# Tuning an antibody against a HigA antidote protein

The target is the HigA family addiction module antidote protein from *Rhizobium rosettiformans*.

Target sequence: MSDFPPVHPGEVLIGDFLKPLGLSQKVLAKALCISQTHISDVVNGRRAISAETALRLSRYFGTTAEFWIGMQATYELELARDHYQHIIDAEVKPCIA

Starting antibody Fv, numbered sequentially along each chain: VH: EVQLVESGGGLVQPGGSLRLSCAASEFTLEKDVMSWVRQAPGKGLEWVSVIFLRGFTRYADSVKGRFTISRDNSKNTLYLQMNSLRAEDTGVYYCARLEKLAFDYWGQGTLVTVSS VL: DIQMTQSPSSLSASVGDRVTITCQASQDVDNALNWYQQKPGKAPKLLIFDATSLQTGVPSRFSASGSGTDFTFTISSLQPEDIATYYCHQGFNIIGTFGQGTRLEIK

Backbone model:
Amino acid sequence: MSDFPPVHPGEVLIGDFLKPLGLSQKVLAKALCISQTHISDVVNGRRAISAETALRLSRYFGTTAEFWIGMQATYELELARDHYQHIIDAEVKPCIA
Amino acid sequence: EVQLVESGGGLVQPGGSLRLSCAASEFTLEKDVMSWVRQAPGKGLEWVSVIFLRGFTRYADSVKGRFTISRDNSKNTLYLQMNSLRAEDTGVYYCARLEKLAFDYWGQGTLVTVSS
Amino acid sequence: DIQMTQSPSSLSASVGDRVTITCQASQDVDNALNWYQQKPGKAPKLLIFDATSLQTGVPSRFSASGSGTDFTFTISSLQPEDIATYYCHQGFNIIGTFGQGTRLEIK
Repeated sequence: MSDFPPVHPGEVLIGDFLKPLGLSQKVLAKALCISQTHISDVVNGRRAISAETALRLSRYFGTTAEFWIGMQATYELELARDHYQHIIDAEVKPCIA
Repeated sequence: EVQLVESGGGLVQPGGSLRLSCAASEFTLEKDVMSWVRQAPGKGLEWVSVIFLRGFTRYADSVKGRFTISRDNSKNTLYLQMNSLRAEDTGVYYCARLEKLAFDYWGQGTLVTVSS
Repeated sequence: DIQMTQSPSSLSASVGDRVTITCQASQDVDNALNWYQQKPGKAPKLLIFDATSLQTGVPSRFSASGSGTDFTFTISSLQPEDIATYYCHQGFNIIGTFGQGTRLEIK
């Protein structure tokens, strides 16, 4: 179990990009050509960053798309570990070499 | 008080290189989005490059592949490495902080002259 | 690229006059439009950000309006110290682009 809660990529978007720039979710949504509701859901952790959204973010901010997708995948894996790891350990036995 | 002080400008031949520095006092560059903006003699302002908190960068098309923005957080200093310099790169180079999508703090500038 | 067109390119006015400068964006930049003052030999100084917001310490005779593509900058009563070149700047794509500048002179 991780000692820290998993970080949703929306937390990184708001903390490392929106707040330092003073960039509103409204302006970001307009710049990315997606809905403001979509951005709000990502920022609040209700929506995953899709491959398409990662590409839009990477073009706007100059990141890689892999930066966003990697964080999303890590978040989902850490959540799954927290919920299912001990169940999986009980149900699935390692393949013995 | 917050100060940004550029240095490293000078006279250089076409094809040469120069490294500009921007030292910050009274605030930490690591936590800000920082940029270089230039101004050719008697002309308007042109952004050159930007560096974000996590080190991602963007460049104007006119300098892409030739200029590299970086920072050294231990020295609280922003850099612009300029390679393959051309006459049209001549101008005053400012470092500036980007906040609320505006350049709210500027250094005094350093002059770069590219001529034979 | 988003192009910014300022009008006029130069302007002469008397102390006490109302001065107006316009800026037009080639596409919608929402409220991400800023105004700077640059005096000869000096760095630019931010006057107005977010289309209409006055930067701290800037005199109230400076104001601005607009959104989207059409923006206006106003000095309500020109003072001798306002001799400068004025630039608009869109920050919509973060770094943005500057207008070509408006040189303001006192008659």

All structures and binding effects here come from computer modelling, not from experiment.

## Trial 1

Q: What does VH L53→S/L101→M with VL F92→Y do?

A: The combination is predicted to destabilize the complex severely. Originally, VH L53 rests on target P20, VH L101 on target L23, and VL F92 on target V27, K30 and A31. The variant has no reliable pose, and no single replacement can be blamed.

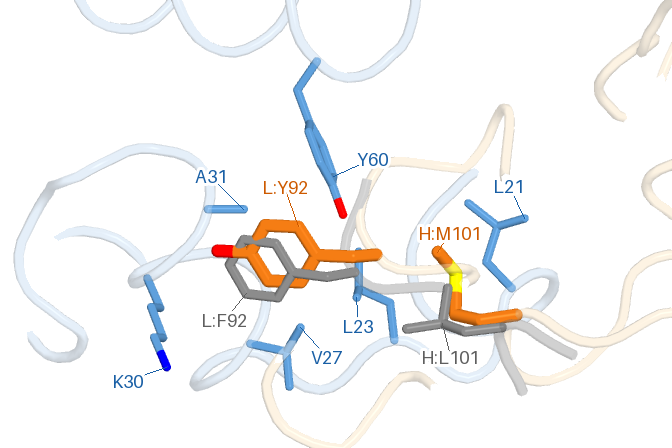
VL F92→Y and VH L101→M near target L21, L23, V27, K30, A31 and Y60, with old side chains gray, new ones orange and target residues blue. Dashes in these pictures mark polar contacts in a single prediction; some don't hold up in repeat predictions, and the text doesn't count them.

## Trial 2

Q: How does VL D28→E, in CDR-L1, fare?

A: It is predicted to be damaging. Aspartate forms a salt bridge with target K30, whereas glutamate makes no lasting contact. Nearby VL D30 also loses its bridge to target K26, suggesting that length matters here as well as charge.

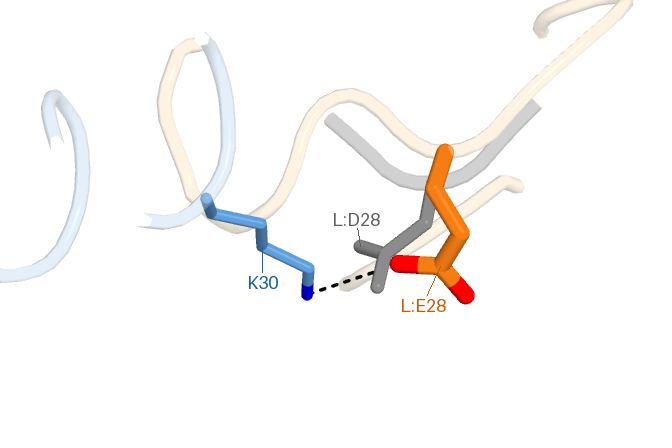
VL D28→E beside target K30.

## Trial 3

Q: What follows from VH L101→P with VL F92→L?

A: The pair is predicted to destabilize the complex. Proline still touches target L23 but, lacking an amide hydrogen, loses the backbone hydrogen bond to target L21. The smaller VL L92 no longer reaches target V27, and VL D30 loses its bridge to target K30. Either replacement could be responsible.

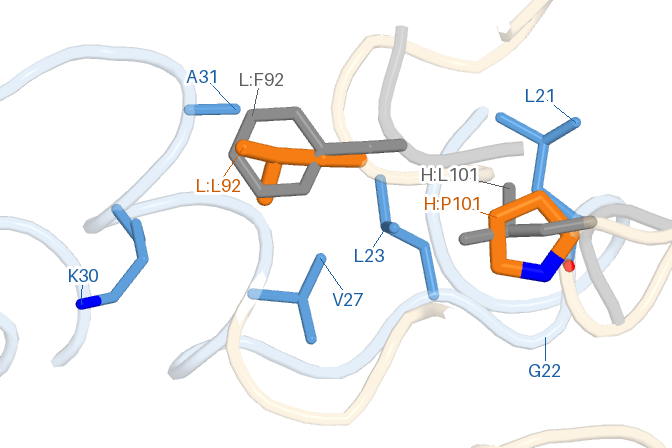
VL F92→L and VH L101→P near target L21, L23, V27, K30 and A31.

## Trial 4

Q: What about VH F56→Y/L101→V?

A: This is predicted to be very damaging. VH F56, in CDR-H2, lies against target F17, G62, T63 and F67. A hydroxyl might fit poorly there, or branched valine might disturb CDR-H3, but no dependable pose emerges to settle it.

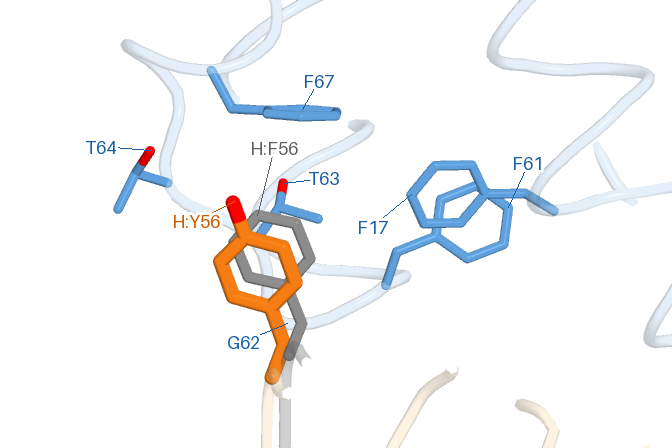
VH F56→Y near target F17, G62, T63 and F67.

## Trial 5

Q: What is the effect of VL D30→Q?

A: It is predicted to destabilize the complex greatly. VL D30 pairs with both target K26 and K30, salt bridges that neutral glutamine cannot make. That is a likely cause, although the variant's placement is uncertain.

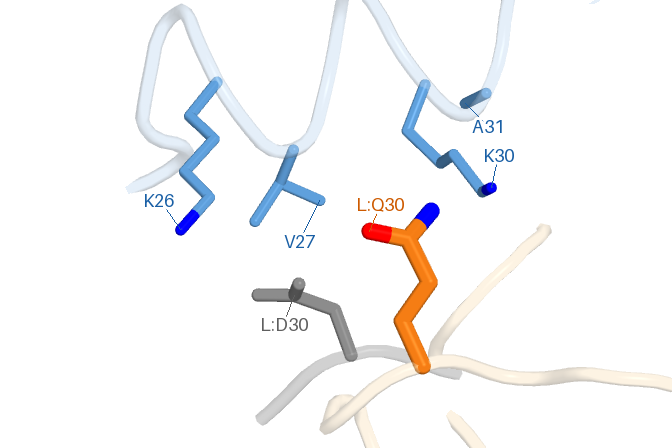
VL D30→Q beside target K26, V27, K30 and A31.

## Trial 6

Q: How does VL F92→K, in CDR-L3, turn out?

A: Lysine is predicted to be highly damaging. The model cannot place this variant confidently, but losing the ring that covers target V27, K30 and A31 probably hurts, as might a positive charge beside target K30.

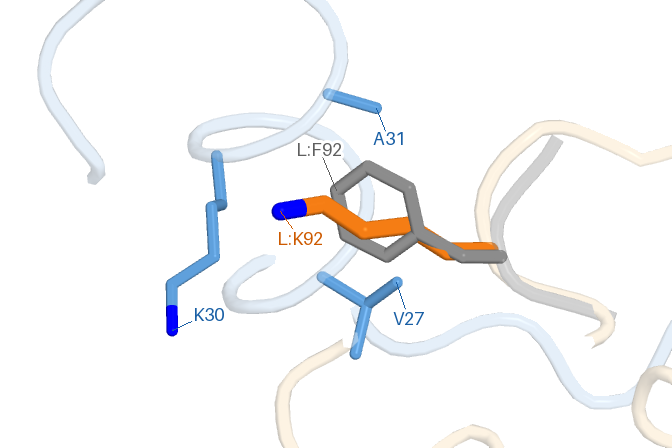
VL F92→K, overlaid on the earlier pose, near target V27, K30 and A31.

## Trial 7

Q: What happens with VH F56→Y/L98→G and VL D30→N?

A: Together they are predicted to destabilize the complex sharply. Glycine removes the side chain touching target L21, asparagine removes the charge facing the target lysines, and tyrosine makes a buried ring more polar. Their shares are unknown, and no trustworthy pose results.

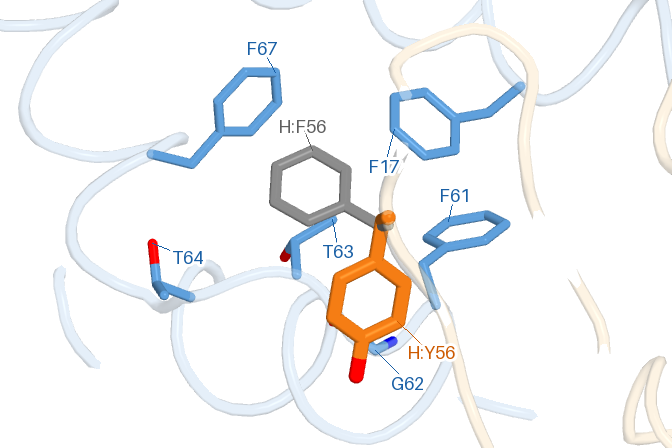
VH F56→Y, overlaid on the earlier pose, near target F17, G62, T63 and F67.

## Trial 8

Q: And VH L53→R with VL I94→F?

A: This pair is predicted to be severely damaging. VH L53 contacts target P20, while VL I94 nestles against target L21, Y60 and F61. Added charge or bulk may suit these nonpolar spots poorly, though the new contacts cannot be resolved.

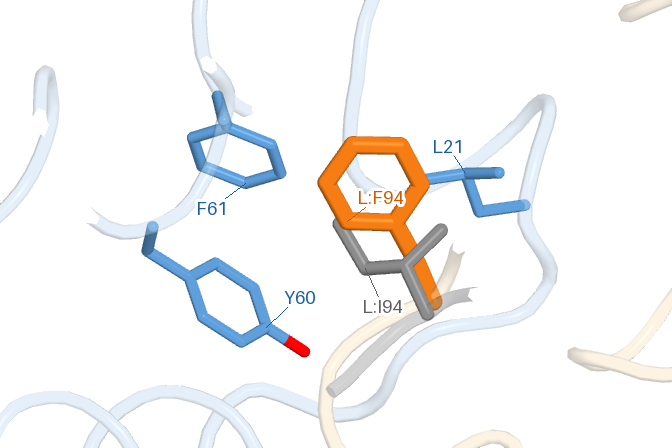
VL I94→F near target L21, Y60 and F61.

## Trial 9

Q: What comes of VH R58→K with VL N93→P?

A: These replacements are predicted to destabilize the complex. Arginine hydrogen-bonds to the backbone of target Y60, while lysine only grazes target F61 and G62. Proline packs more closely on target Y60 than asparagine did, but VL D28 and D30 each lose a salt bridge. The lost polar contacts seem to outweigh the added packing.

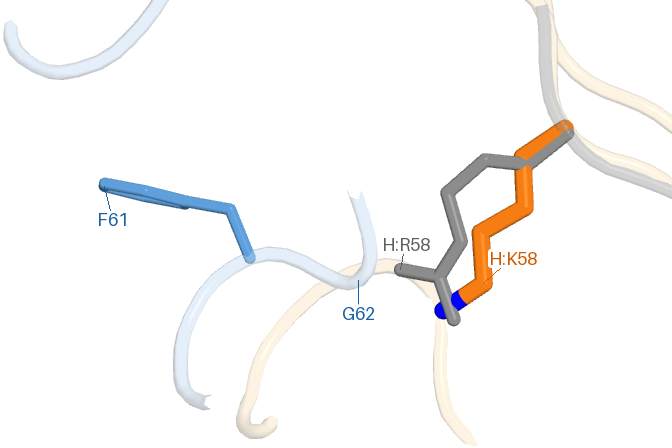
VH R58→K near target F61 and G62, with the old binder overlaid on the new pose.

## Trial 10

Q: How does VH R58→I with VL D28→L/D30→E perform?

A: It is predicted to be very damaging, and leaves no convincing pose. Isoleucine's side chain cannot hydrogen-bond to target Y60, leucine cannot form a salt bridge with target K30, and glutamate moves the remaining charge outward. Any of these may contribute.

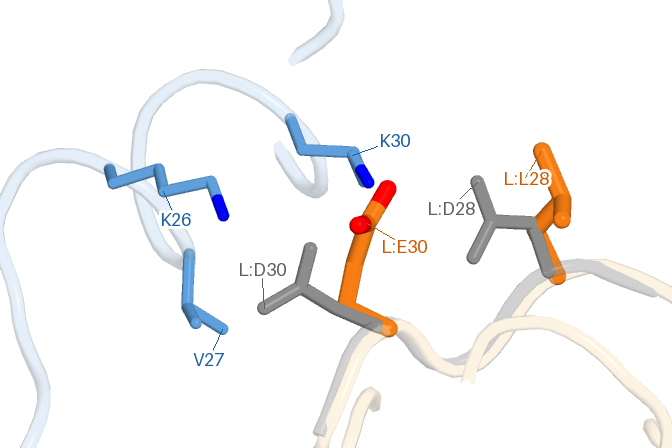
VL D28→L/D30→E, overlaid on the earlier pose, near target K26, V27 and K30.

## Trial 11

Q: What does VH F52→L do in CDR-H2?

A: Leucine is predicted to stabilize the complex, and this becomes the best design so far. Phenylalanine touches target L21 and F61, whereas leucine touches target F17 and F61. A smaller hydrophobic side chain apparently fits better against these two rings.

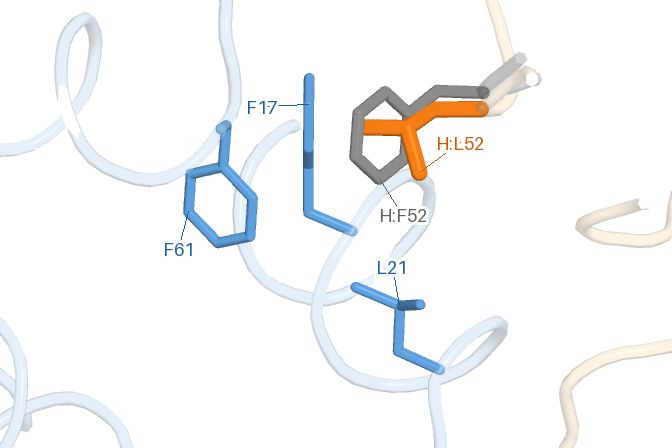
VH F52→L among target F17, L21 and F61.

## Trial 12

Q: With VH L52 in place, what is the effect of VL D30→Q?

A: It is predicted to be damaging, so aspartate stays. Glutamine retains the packing against target V27 and K30 but loses the salt bridges to target K26 and K30. This points to charge as aspartate's key contribution.

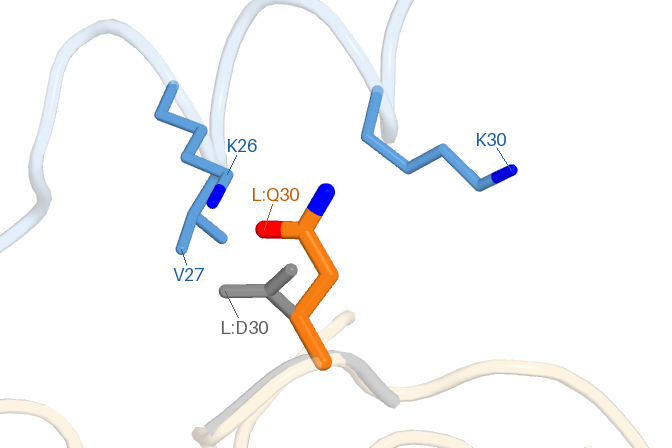
VL D30→Q beside target K26, V27 and K30.

## Trial 13

Q: What about VH R58→Q/E99→A?

A: The pair is predicted to be advantageous, and both replacements join the best design so far. Arginine hydrogen-bonds to the backbone of target Y60; glutamine bonds to the backbones of both Y60 and F61 and packs against target G62. VH position 99 only brushes target P20 and L21, before and after. The extra hydrogen bond is a plausible explanation, but alanine's role is not isolated.

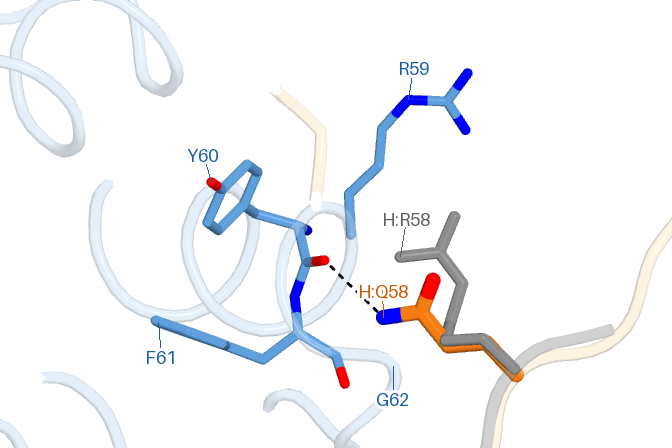
VH R58→Q beside target R59, Y60, F61 and G62.

## Trial 14

Q: How does VL F92→D fare?

A: Aspartate is predicted to destabilize the complex strongly. Packing on target V27, K30 and A31 disappears, as does the backbone hydrogen bond to target Y60, and VL D28 lets go of target K30. With either charge faring poorly, this position appears to need a large nonpolar side chain.

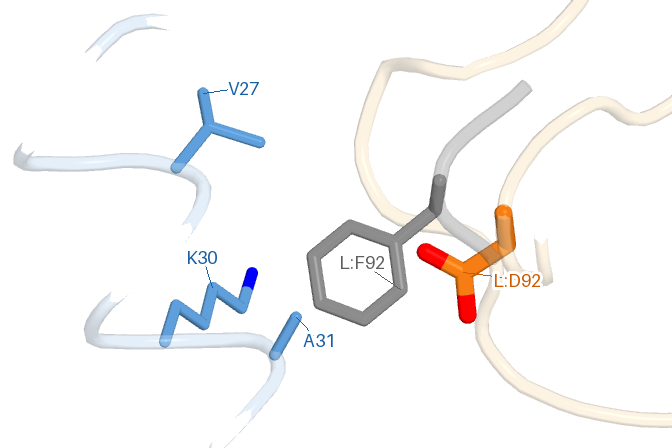
VL F92→D near target V27, K30 and A31.

## Trial 15

Q: What results from VH F56→R/L98→T with VL D30→I?

A: The set is predicted to be highly damaging. It puts a charge in place of the ring by target F67, a polar group by target L21, and a hydrocarbon by the target lysines. Each is a possible mismatch, but the variant has no reliable pose to inspect.

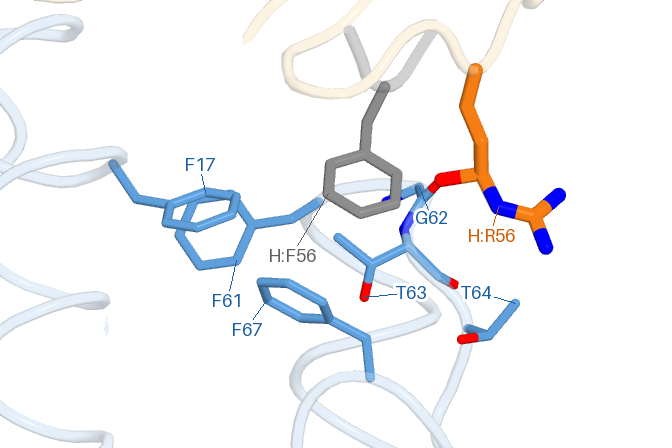
VH F56→R near target F17, G62, T63 and F67.

## Trial 16

Q: What does VH R54→Y/G55→D/L98→V do?

A: These replacements are predicted to stabilize the complex, and all three are kept. Tyrosine trades arginine's salt bridge with target D16 for a hydrogen bond, keeps the contact with target F67, and adds packing on target V12 and F17. VH position 55 makes no stable contact either way, and valine only skims target L21, where leucine packed. Tyrosine's wider coverage may explain the gain, though it is not tested alone.

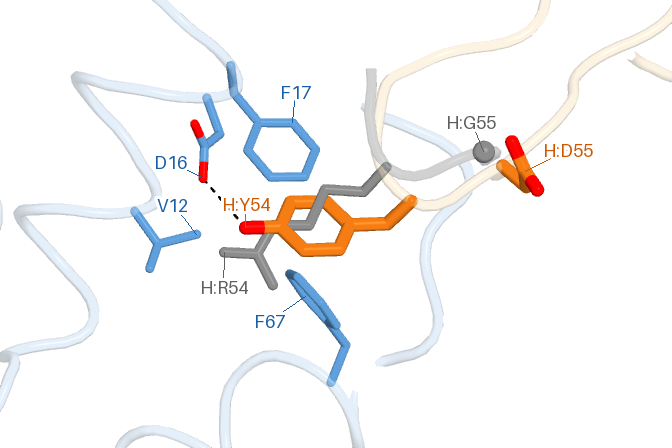
VH R54→Y/G55→D near target V12, D16, F17 and F67.

## What this target wants

The best design overall carries VH F52→L/R54→Y/G55→D/R58→Q/L98→V/E99→A and an unchanged VL. It is predicted to form a much more stable complex than the start, with a confidently modelled interface.

Final sequence: VH: EVQLVESGGGLVQPGGSLRLSCAASEFTLEKDVMSWVRQAPGKGLEWVSVILLYDFTQYADSVKGRFTISRDNSKNTLYLQMNSLRAEDTGVYYCARVAKLAFDYWGQGTLVTVSS VL: DIQMTQSPSSLSASVGDRVTITCQASQDVDNALNWYQQKPGKAPKLLIFDATSLQTGVPSRFSASGSGTDFTFTISSLQPEDIATYYCHQGFNIIGTFGQGTRLEIK

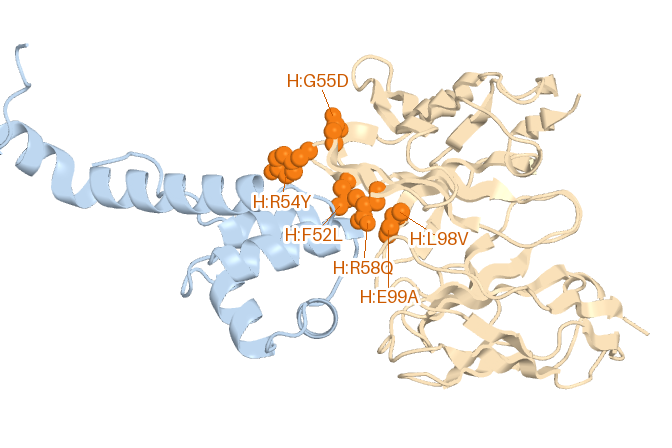
The final complex, with the target pale blue, the binder pale orange and the replaced side chains as orange spheres.

The predictions favor hydrophobic cover for the patch around target F17, L21, F61 and F67: leucine at VH 52, aromatic rings at VH 54 and 56, and nonpolar support from VH V33, VH L53 and VL I94. They also favor hydrogen bonds to the target backbone, from VH Q58 to Y60 and F61 and from the main chain of VH K100 and L101 to L21. Of these preferences, only VH L52 is tested on its own.

On VL, the predictions favor aspartates at 28 and 30 facing target K26 and K30, and phenylalanine at 92 over target V27 and A31. They argue against lengthening VL D28, neutralizing VL D30 or putting either charge at VL 92.